User: Which surface of the ribonuclease P protein component does this antibody Fv cover?

Target: MLQKFFRLPIQEWMKDKKSKTIAIKGNFFIVRKRENGKNFSRFGVLASAKVFRGAVKRNRIKRKIFEAIRVSGLCQIPGKDILISVLPVAAGLPEEKIMESLPIILEKI

Starting Fv: VH: EVKLLESGGGLVKPGGSLKLSCTASGINISYYGMSWVRQIPEKRLEWVASIYLKGYTEYPDSVAGRFTISRDNVRNILYLQMSSLRSEDTALYYCARYGDFDYWGQGTLVTVSS VL: DIVMTQAAFSNPVTLGTSASISCRSTKSLVDDDGDTYLYWYLQKPGQSPQLLIYQLSNRFSGVPNRFSSSGSGTDFTLRISRVEAEDVGVYYCAQALKPPYTFGGGTKLEIK

Backbone model:
């Protein structure tokens, strides 16, 4: 699980309407990034109830995504706040199929 | 089955240079952070370099400016270029997967001696 | 940097009995979500380190359930029930809460 220090406060992200945001879209994810001015990067994961109806399933996929981020070392890169959203097209798919596309989009961040 | 295999160690004089290699199979190292960790025989483990996605690197002060970690993602090989070697750099050098250090190679011995 | 401290030797133990190995950190390894970023590794004679326990209490794949780990904040214990001859080696704790990730000095398991 990714350490709390490296987690992006999603509520604060959503309130910020002024920061320049760059978006990168993959098969099952969209990644949005902003500059944060820190010596490290933070990551948030958005897995809405519209995509995952059960709280257990939402928490499980979020943990898997955070684990992939942790072992990538991307948090050690300075200066970025990054929001990863699971796209609606992923609804109803096995978690394994969703997770197969994650390394590809993480490399593009 | 994940395997990491280090090579390139040997005897070198102080001030000298060596380049270590770590050949990986069973994983794609381009998806992970990778690290070098060294060990004076039967003594403390010390992290000495990490490379992350996007090519970002990190070093402790003890080797910063002297060691360079890099990788060839096509060949699936991790490298450690060591320069300005000192007697205190004498150790067994392991490559390991960053994060949990859940995979380790067998190590390659670097001896820095007059 | 977070310093991890271990005694160099365990209390000697008879084969088939329990052993305990202690580890301390200079800072709490618990994050705001209550997860604890403590790790245990075993280095058997002539071998590289191998992961035993990740994130305080989770056994790595293939590790027998006679290995367990517990602790609070800064004080941690690895317990080995029914010690076997193959358990001989040096046990390292490590932290992964904050980079740089750091290792303890290792504790050699002694058999009577």
């Amino acid at each position: 699980m990714l350490q709390k220090f490296f987690r992006l406060p999603i509520q604060e992200w959503m309130k910020d309407k002024k920061s320049k945001t760059i978006a990168i879209k993959g098969n099952f994810f969209i990644v949005r990034k902003r500059e944060n001015g820190k010596n490290f990067s933070r990551f948030g994961v958005l897995a809405s109830a519209k995509v995952f109806r059960g709280a257990v399933k939402r928490n499980r996929i979020k943990r898997k995504i955070f684990e992939a981020i942790r072992v990538s070392g991307l948090c050690q890169i300075p200066g970025k706040d990054i929001l990863i959203s699971v796209l609606p097209v992923a609804a109803g798919l096995p978690e394994e199929k969703i997770m197969e596309s994650l390394p590809i989009i993480l490399e593009k961040i | 089955e994940v395997k990491l295999l280090e090579s390139g160690g040997g005897l070198v004089k102080p001030g000298g240079s060596l380049k270590l290699s770590c050949t990986a199979s069973g994983i794609n190292i381009s998806y992970y952070g990778m690290s070098w960790v060294r060990q004076i025989p039967e003594k403390r483990l010390e992290w000495v370099a990490s490379i992350y996605l996007k090519g970002y690197t990190e070093y402790p002060d003890s080797v910063a400016g002297r060691f360079t970690i890099s990788r060839d993602n096509v060949r699936n090989i991790l490298y450690l270029q060591m320069s300005s070697l000192r007697s205190e750099d004498t150790a067994l050098y392991y490559c390991a997967r960053y994060g949990d250090f859940d995979y380790w190679g067998q190590g390659t011995l670097v001896t820095v001696s007059s | 940097d977070i310093v991890m401290t271990q005694a160099a030797f365990s209390n000697p133990v008879t084969l088939g009995t329990s052993a305990s190995i202690s580890c301390r950190s200079t800072k709490s390894l618990v994050d705001d979500d209550g997860d604890t970023y403590l790790y245990w590794y075993l280095q058997k004679p002539g071998q590289s380190p191998q992961l035993l326990i990740y994130q305080l209490s989770n056994r790595f794949s293939g590790v027998p359930n006679r290995f367990s780990s517990s602790g609070s904040g800064t004080d941690f214990t690895l317990r080995i029930s029914r010690v076997e001859a193959e358990d001989v080696g040096v046990y390292y704790c490590a932290q992964a809460l904050k980079p740089p990730y750091t290792f303890g000095g290792g504790t050699k398991l002694e058999i009577k």

Model: The heavy chain (HC) covers the target from Glu67 to Pro78 and from Pro103 to Ile109, while the light chain (LC) meets its N-terminus, from Met1 to Arg7. All structures and binding outcomes here are computed, with no experiment behind them. Numbering runs sequentially along each chain, and residues without an HC or LC label belong to the target.

User: What does HC L53P do in the first round?

Model: The variant is predicted to bind far more weakly. HC Leu53, in CDR-H2, rests against Ser72, Leu74 and Leu106 and shares a backbone hydrogen bond with Ser72. Proline has less reach, lacks an amide hydrogen and restricts the backbone, so it could disturb both interactions. That is an inference, since the variant has no reliable pose.

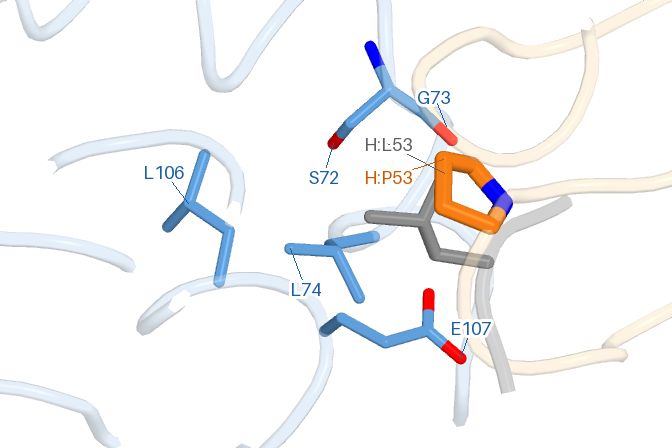
HC L53P is laid onto the earlier pose near Ser72, Leu74 and Leu106, with the old side chain gray, the new one orange and target residues blue. Each close-up shows one of several predicted models, with close polar atoms joined by dashes; only those that persist from model to model count as bonds in the text.

User: What about HC G33Y?

Model: Predicted affinity decreases sharply. HC Gly33, in CDR-H1, hydrogen-bonds backbone to backbone with Val71 and Ser72. Such a close approach probably leaves no room for an aromatic ring, although the variant cannot be placed with confidence.

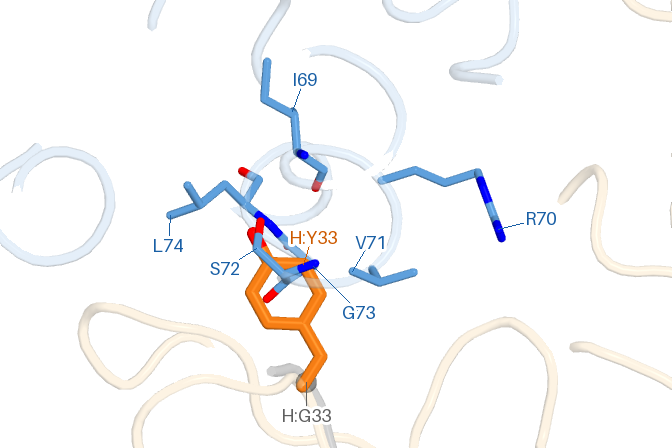
HC G33Y is overlaid on the earlier pose beside Arg70, Val71, Ser72 and Gly73.

User: How does HC D100S fare?

Model: Computed binding goes down. HC Asp100, in CDR-H3, forms a salt bridge with Arg70 while sitting near the similarly charged Glu67. Neutral serine would remove both attraction and repulsion, and the result suggests that the attraction matters more. Its own pose is uncertain.

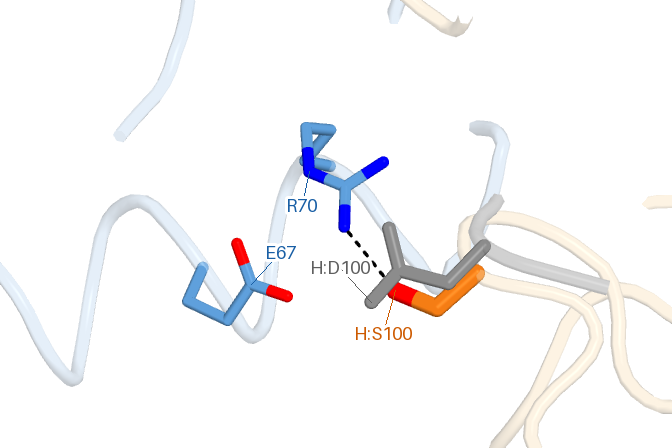
HC D100S is shown with Glu67 and Arg70.

User: And HC Y52H?

Model: The modelled interface deteriorates badly. HC Tyr52, in CDR-H2, lies against Gly73 and Gln76. A glycine leaves the target's backbone accessible to a broad, flat ring, and the smaller, more polar histidine may cover it poorly. There is no dependable pose to confirm this.

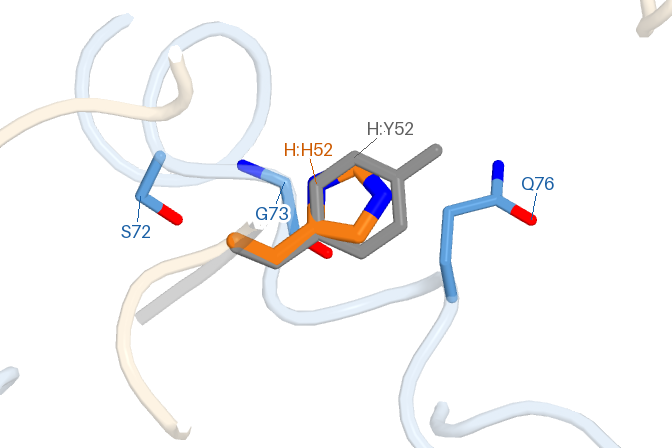
HC Y52H appears beside Ser72, Gly73 and Gln76.

User: On the light chain, what happens with LC D35K?

Model: Predicted affinity is about the same, so the starting design remains the running best. LC Asp35, in CDR-L1, only grazes Met1, whereas lysine settles against it. LC Asp31 gains a hydrogen bond to the Lys4 backbone, but LC Tyr37 loses one to the Met1 backbone. The gains and the loss may roughly cancel.

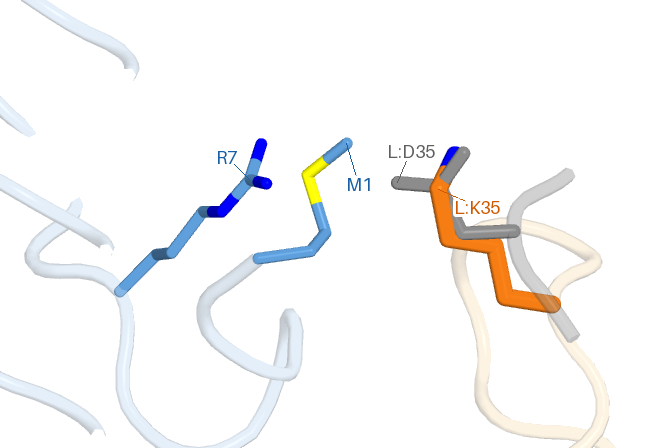
LC D35K is drawn with Met1 and Arg7.

User: What comes of HC G99A?

Model: This mutation is predicted to boost binding, and it enters the running best. HC Gly99, in CDR-H3, has only glancing contact with Arg70, while alanine brushes both Arg70 and Val71. So little extra contact hardly explains the result. Alanine allows fewer backbone conformations than glycine, so it may steady the loop.

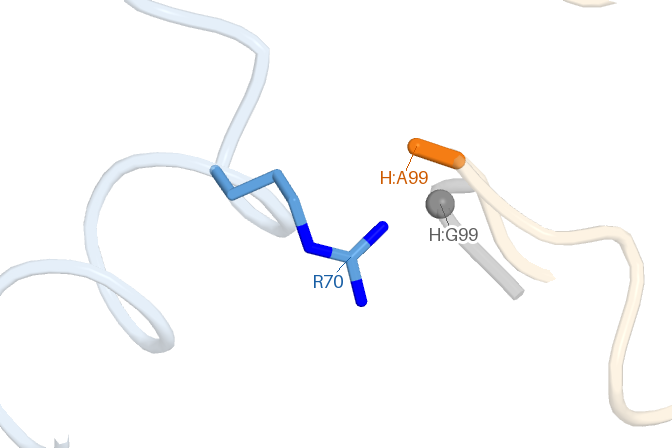
HC G99A is shown next to Arg70.

User: With that alanine in place, what does HC Y56G do?

Model: Computed binding goes down steeply. In the running best, HC Tyr56 of CDR-H2 leans on Ile77, which glycine scarcely reaches. HC Lys54 picks up a hydrogen bond to the Glu107 backbone, but this apparently cannot make up for uncovering a hydrophobic side chain and perhaps loosening the loop.

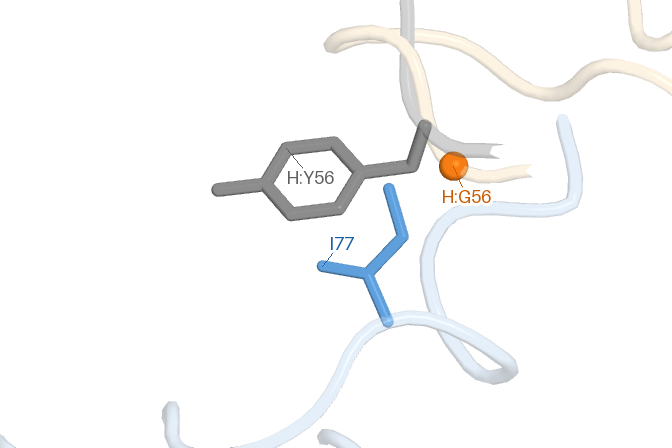
HC Y56G is pictured with Ile77.

User: How about HC Y52M?

Model: It is predicted to bind much more weakly. Methionine keeps the tyrosine's contact with Gly73 but loses the one with Gln76. A flexible hydrophobic chain seems a poor substitute for a ring that spans both residues.

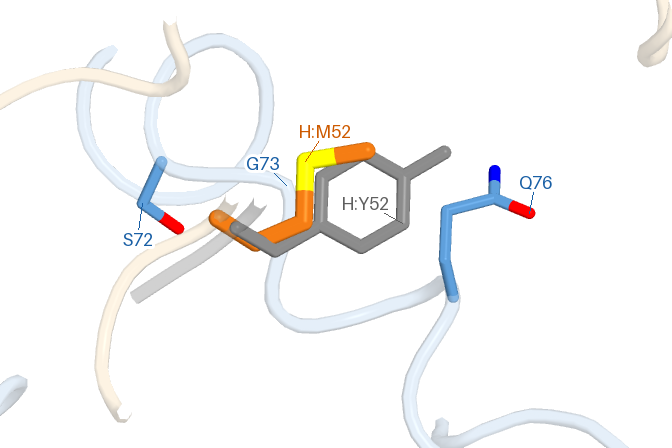
HC Y52M is seen with Ser72, Gly73 and Gln76.

User: What is the result for LC G34R?

Model: Predicted affinity increases, and the mutation joins HC G99A in the running best. LC Gly34, in CDR-L1, has no consistent contact with the target. The arginine brings its positive charge near that of Arg7, and LC Asp33 loses both its salt bridge to Arg7 and its packing against Lys4. These changes look unfavorable, so the contacts do not explain the gain.

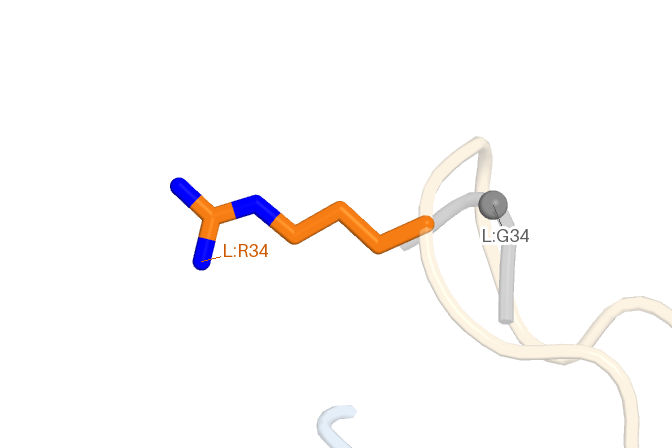
LC G34R is shown with no target residue close enough to draw.

User: What does the round with HC E58N show?

Model: The mutation is predicted to diminish binding. HC Glu58, in CDR-H2, makes only marginal contact with Gln76, and so does asparagine. The shorter reach or the missing charge might matter, but the contacts offer no clear cause.

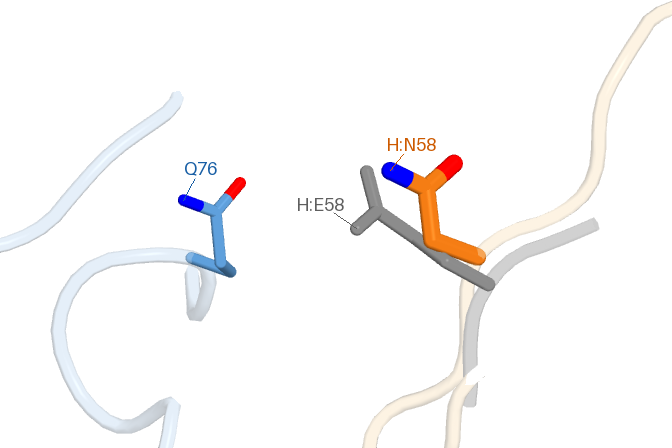
HC E58N appears alongside Gln76.

User: And LC K98F?

Model: The modelled interface improves, so this is carried forward with HC G99A and LC G34R. LC Lys98, in CDR-L3, has no stable partner on the target, whereas phenylalanine packs against Phe5. Next door, LC Pro99 now meets Phe6 and Gln76, and HC Glu58 gains a hydrogen bond to Gln76. An aromatic ring plausibly suits this pair of target phenylalanines better than a charged side chain does, helping the whole loop to seat.

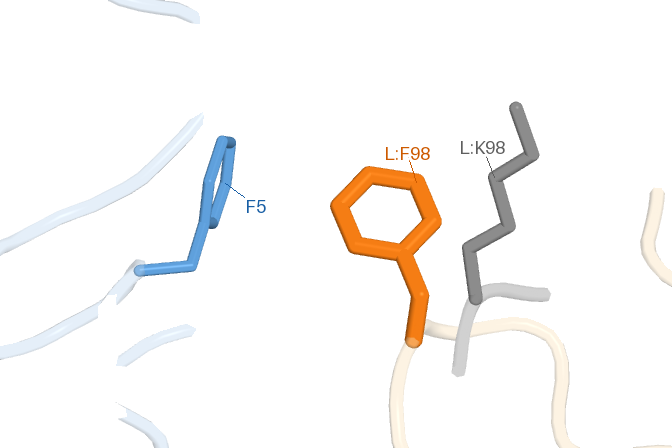
LC K98F is drawn beside Phe5.

User: How does HC Y32K compare with that design?

Model: It is predicted to bind more weakly. HC Tyr32, in CDR-H1, sits against Val71. Lysine keeps that contact, though its slender chain may cover the valine less well than a ring. Across the interface, LC Asp32 loses its packing and salt bridge with Lys4, so the cost may not be purely local.

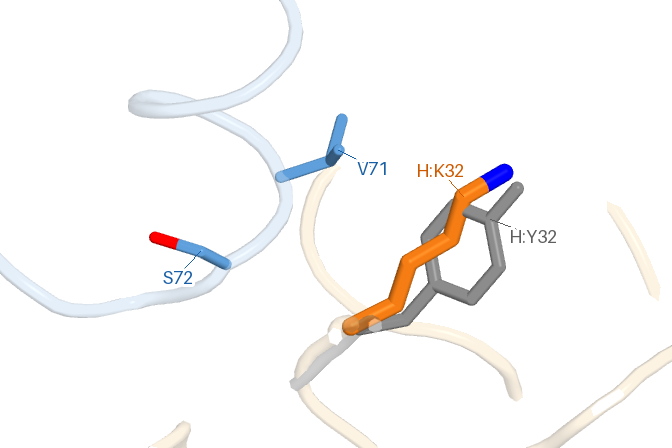
HC Y32K is shown with Val71 and Ser72.

User: What happens with HC Y52E?

Model: Predicted affinity decreases greatly. Glutamate touches Gly73, Leu74 and Ile77, and HC Gly33 regains a backbone hydrogen bond with Ser72. However, Gln76 loses its packing against both this position and HC Tyr56, along with its hydrogen bond to HC Glu58. HC Leu53 also parts from Leu106. Taken with histidine and methionine, this suggests that the large tyrosine ring helps organize CDR-H2 around Gln76.

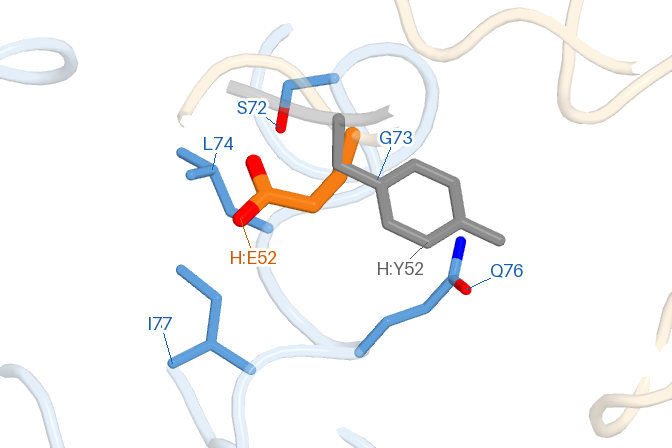
HC Y52E is pictured among Ser72, Gly73, Leu74, Gln76 and Ile77.

User: What about HC D100P?

Model: The modelled interface deteriorates severely. The salt bridge to Arg70 disappears, and proline only skims Arg70 and Val71. HC Tyr32 and HC Gly33 lose their hold on Val71, as HC Tyr52 does on Gln76. New contacts pair HC Tyr31 with Glu107, HC Tyr32 with Pro103 and LC Tyr37 with Arg70, which suggests that the binder shifts into a less favorable position.

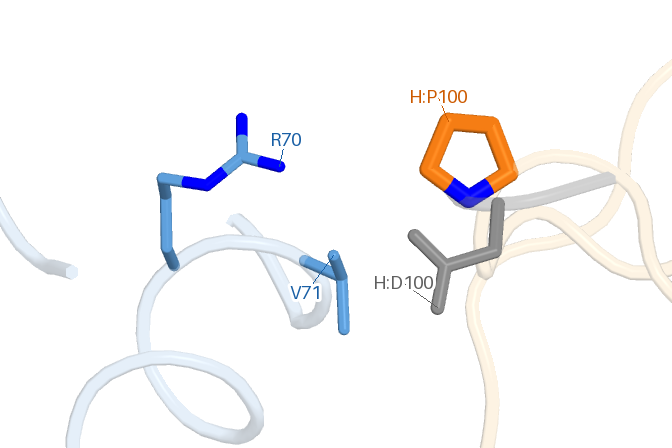
HC D100P is shown near Arg70 and Val71, with the old binder laid onto the new pose.

User: And HC D100L, at the same position?

Model: Computed binding goes down by a wide margin. Leucine rests on Val71 but cannot pair with the charge of Arg70, and the salt bridge between LC Asp32 and Lys4 is lost too. Serine, proline and leucine all remove the carboxylate, which points to the Arg70 salt bridge as this position's main contribution.

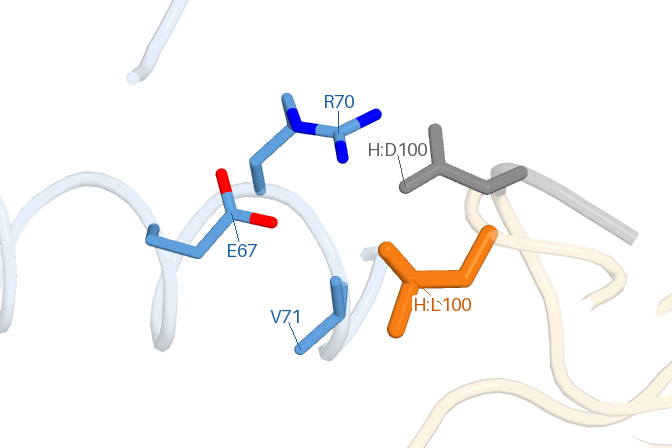
HC D100L appears with Glu67, Arg70 and Val71.

User: What does HC Y31W do?

Model: Computed binding is essentially unchanged, and the running best keeps its tyrosine. Either ring at this CDR-H1 position lies against Pro103. Aromatic faces commonly stack on proline, and the larger tryptophan seems to find nothing extra to hold.

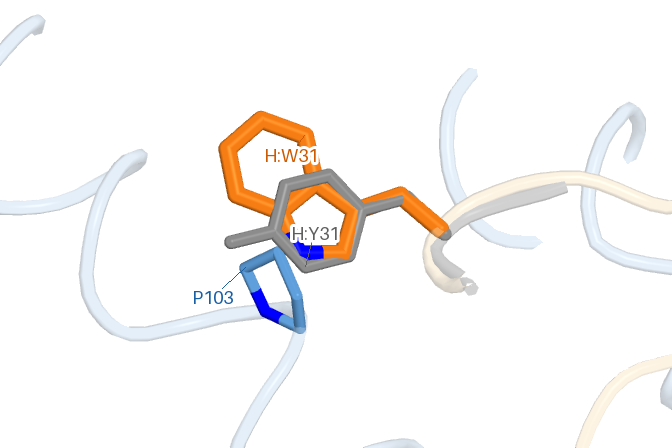
HC Y31W is drawn next to Pro103.

User: How does LC P99Y turn out?

Model: It is predicted to diminish binding substantially. LC Pro99, in CDR-L3, nestles against Phe6 and Gln76, while tyrosine keeps only a faint contact with Gln76. LC Phe98 also comes away from Phe5, and the LC Leu97 backbone loses its hydrogen bond to Gln3. Proline probably holds the loop in a shape that presents these neighbors to the target.

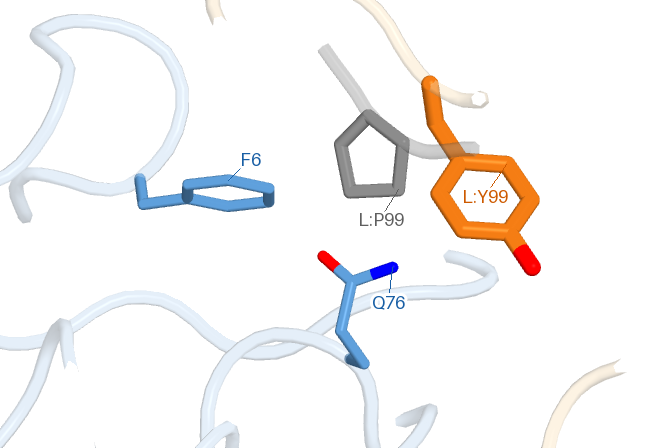
LC P99Y is seen with Phe6 and Gln76.

User: What is the effect of LC D31K?

Model: Predicted affinity decreases. LC Asp31, in CDR-L1, lies against Gln3 and Lys4 and hydrogen-bonds to the Lys4 backbone, whereas lysine merely brushes Gln3. Also lost are the LC Asp32 salt bridge to Lys4 and the hydrogen bonds from LC Tyr37 to Met1 and LC Ala96 to Gln3. A positive charge so near Lys4 may push this segment away.

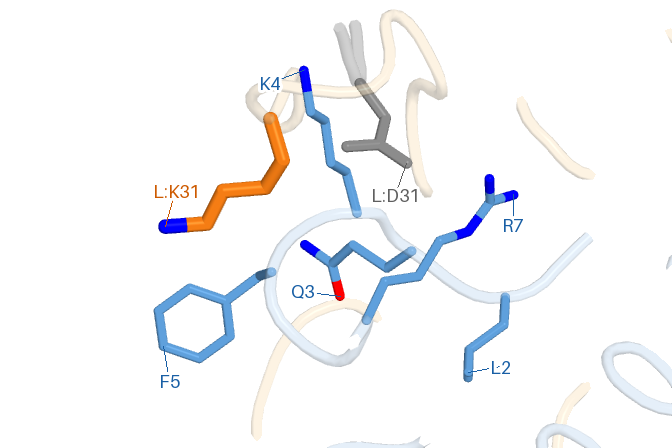
LC D31K is shown with Leu2, Gln3, Lys4, Phe5 and Arg7.

User: Which design is best overall?

Model: It is HC G99A + LC G34R + LC K98F, which is predicted to bind far more tightly than the starting Fv and has a confidently modelled interface.

Final Fv: VH: EVKLLESGGGLVKPGGSLKLSCTASGINISYYGMSWVRQIPEKRLEWVASIYLKGYTEYPDSVAGRFTISRDNVRNILYLQMSSLRSEDTALYYCARYADFDYWGQGTLVTVSS VL: DIVMTQAAFSNPVTLGTSASISCRSTKSLVDDDRDTYLYWYLQKPGQSPQLLIYQLSNRFSGVPNRFSSSGSGTDFTLRISRVEAEDVGVYYCAQALFPPYTFGGGTKLEIK

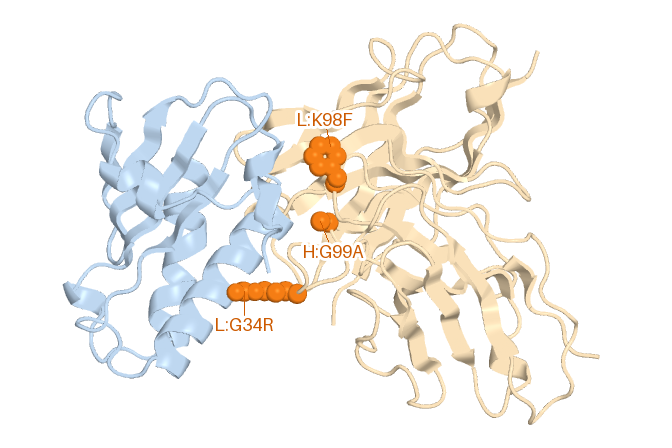
The whole final complex shows the target in pale blue and the binder in pale orange, with the side chains from HC G99A + LC G34R + LC K98F as orange spheres.

User: So what does this target want from a binder?

Model: On the heavy chain, the predictions favor a close fit along Arg70 to Pro78. That means tyrosines at HC 32, 52 and 56 to cover Val71, Gly73, Gln76 and Ile77, leucine at HC 53 against Leu74 and Leu106, and glycine at HC 33 where the backbones meet. They also favor aspartate at HC 100 for Arg70, glutamate at HC 58 for Gln76, and alanine over glycine at HC 99. Either tyrosine or tryptophan serves at HC 31.

On the light chain, they favor phenylalanine at LC 98 and proline at LC 99 against Phe5 and Phe6, with aspartate at LC 31 beside Lys4. Charge preference depends on the exact position: lysine is tolerated at LC 35, and arginine is preferred to glycine at LC 34 for reasons the contacts leave open.

The predictions argue against bulk at HC 33, proline at HC 53, removing the acids at HC 58, HC 100 or LC 31, and giving up the rings at HC 32, 52 and 56 or the proline at LC 99.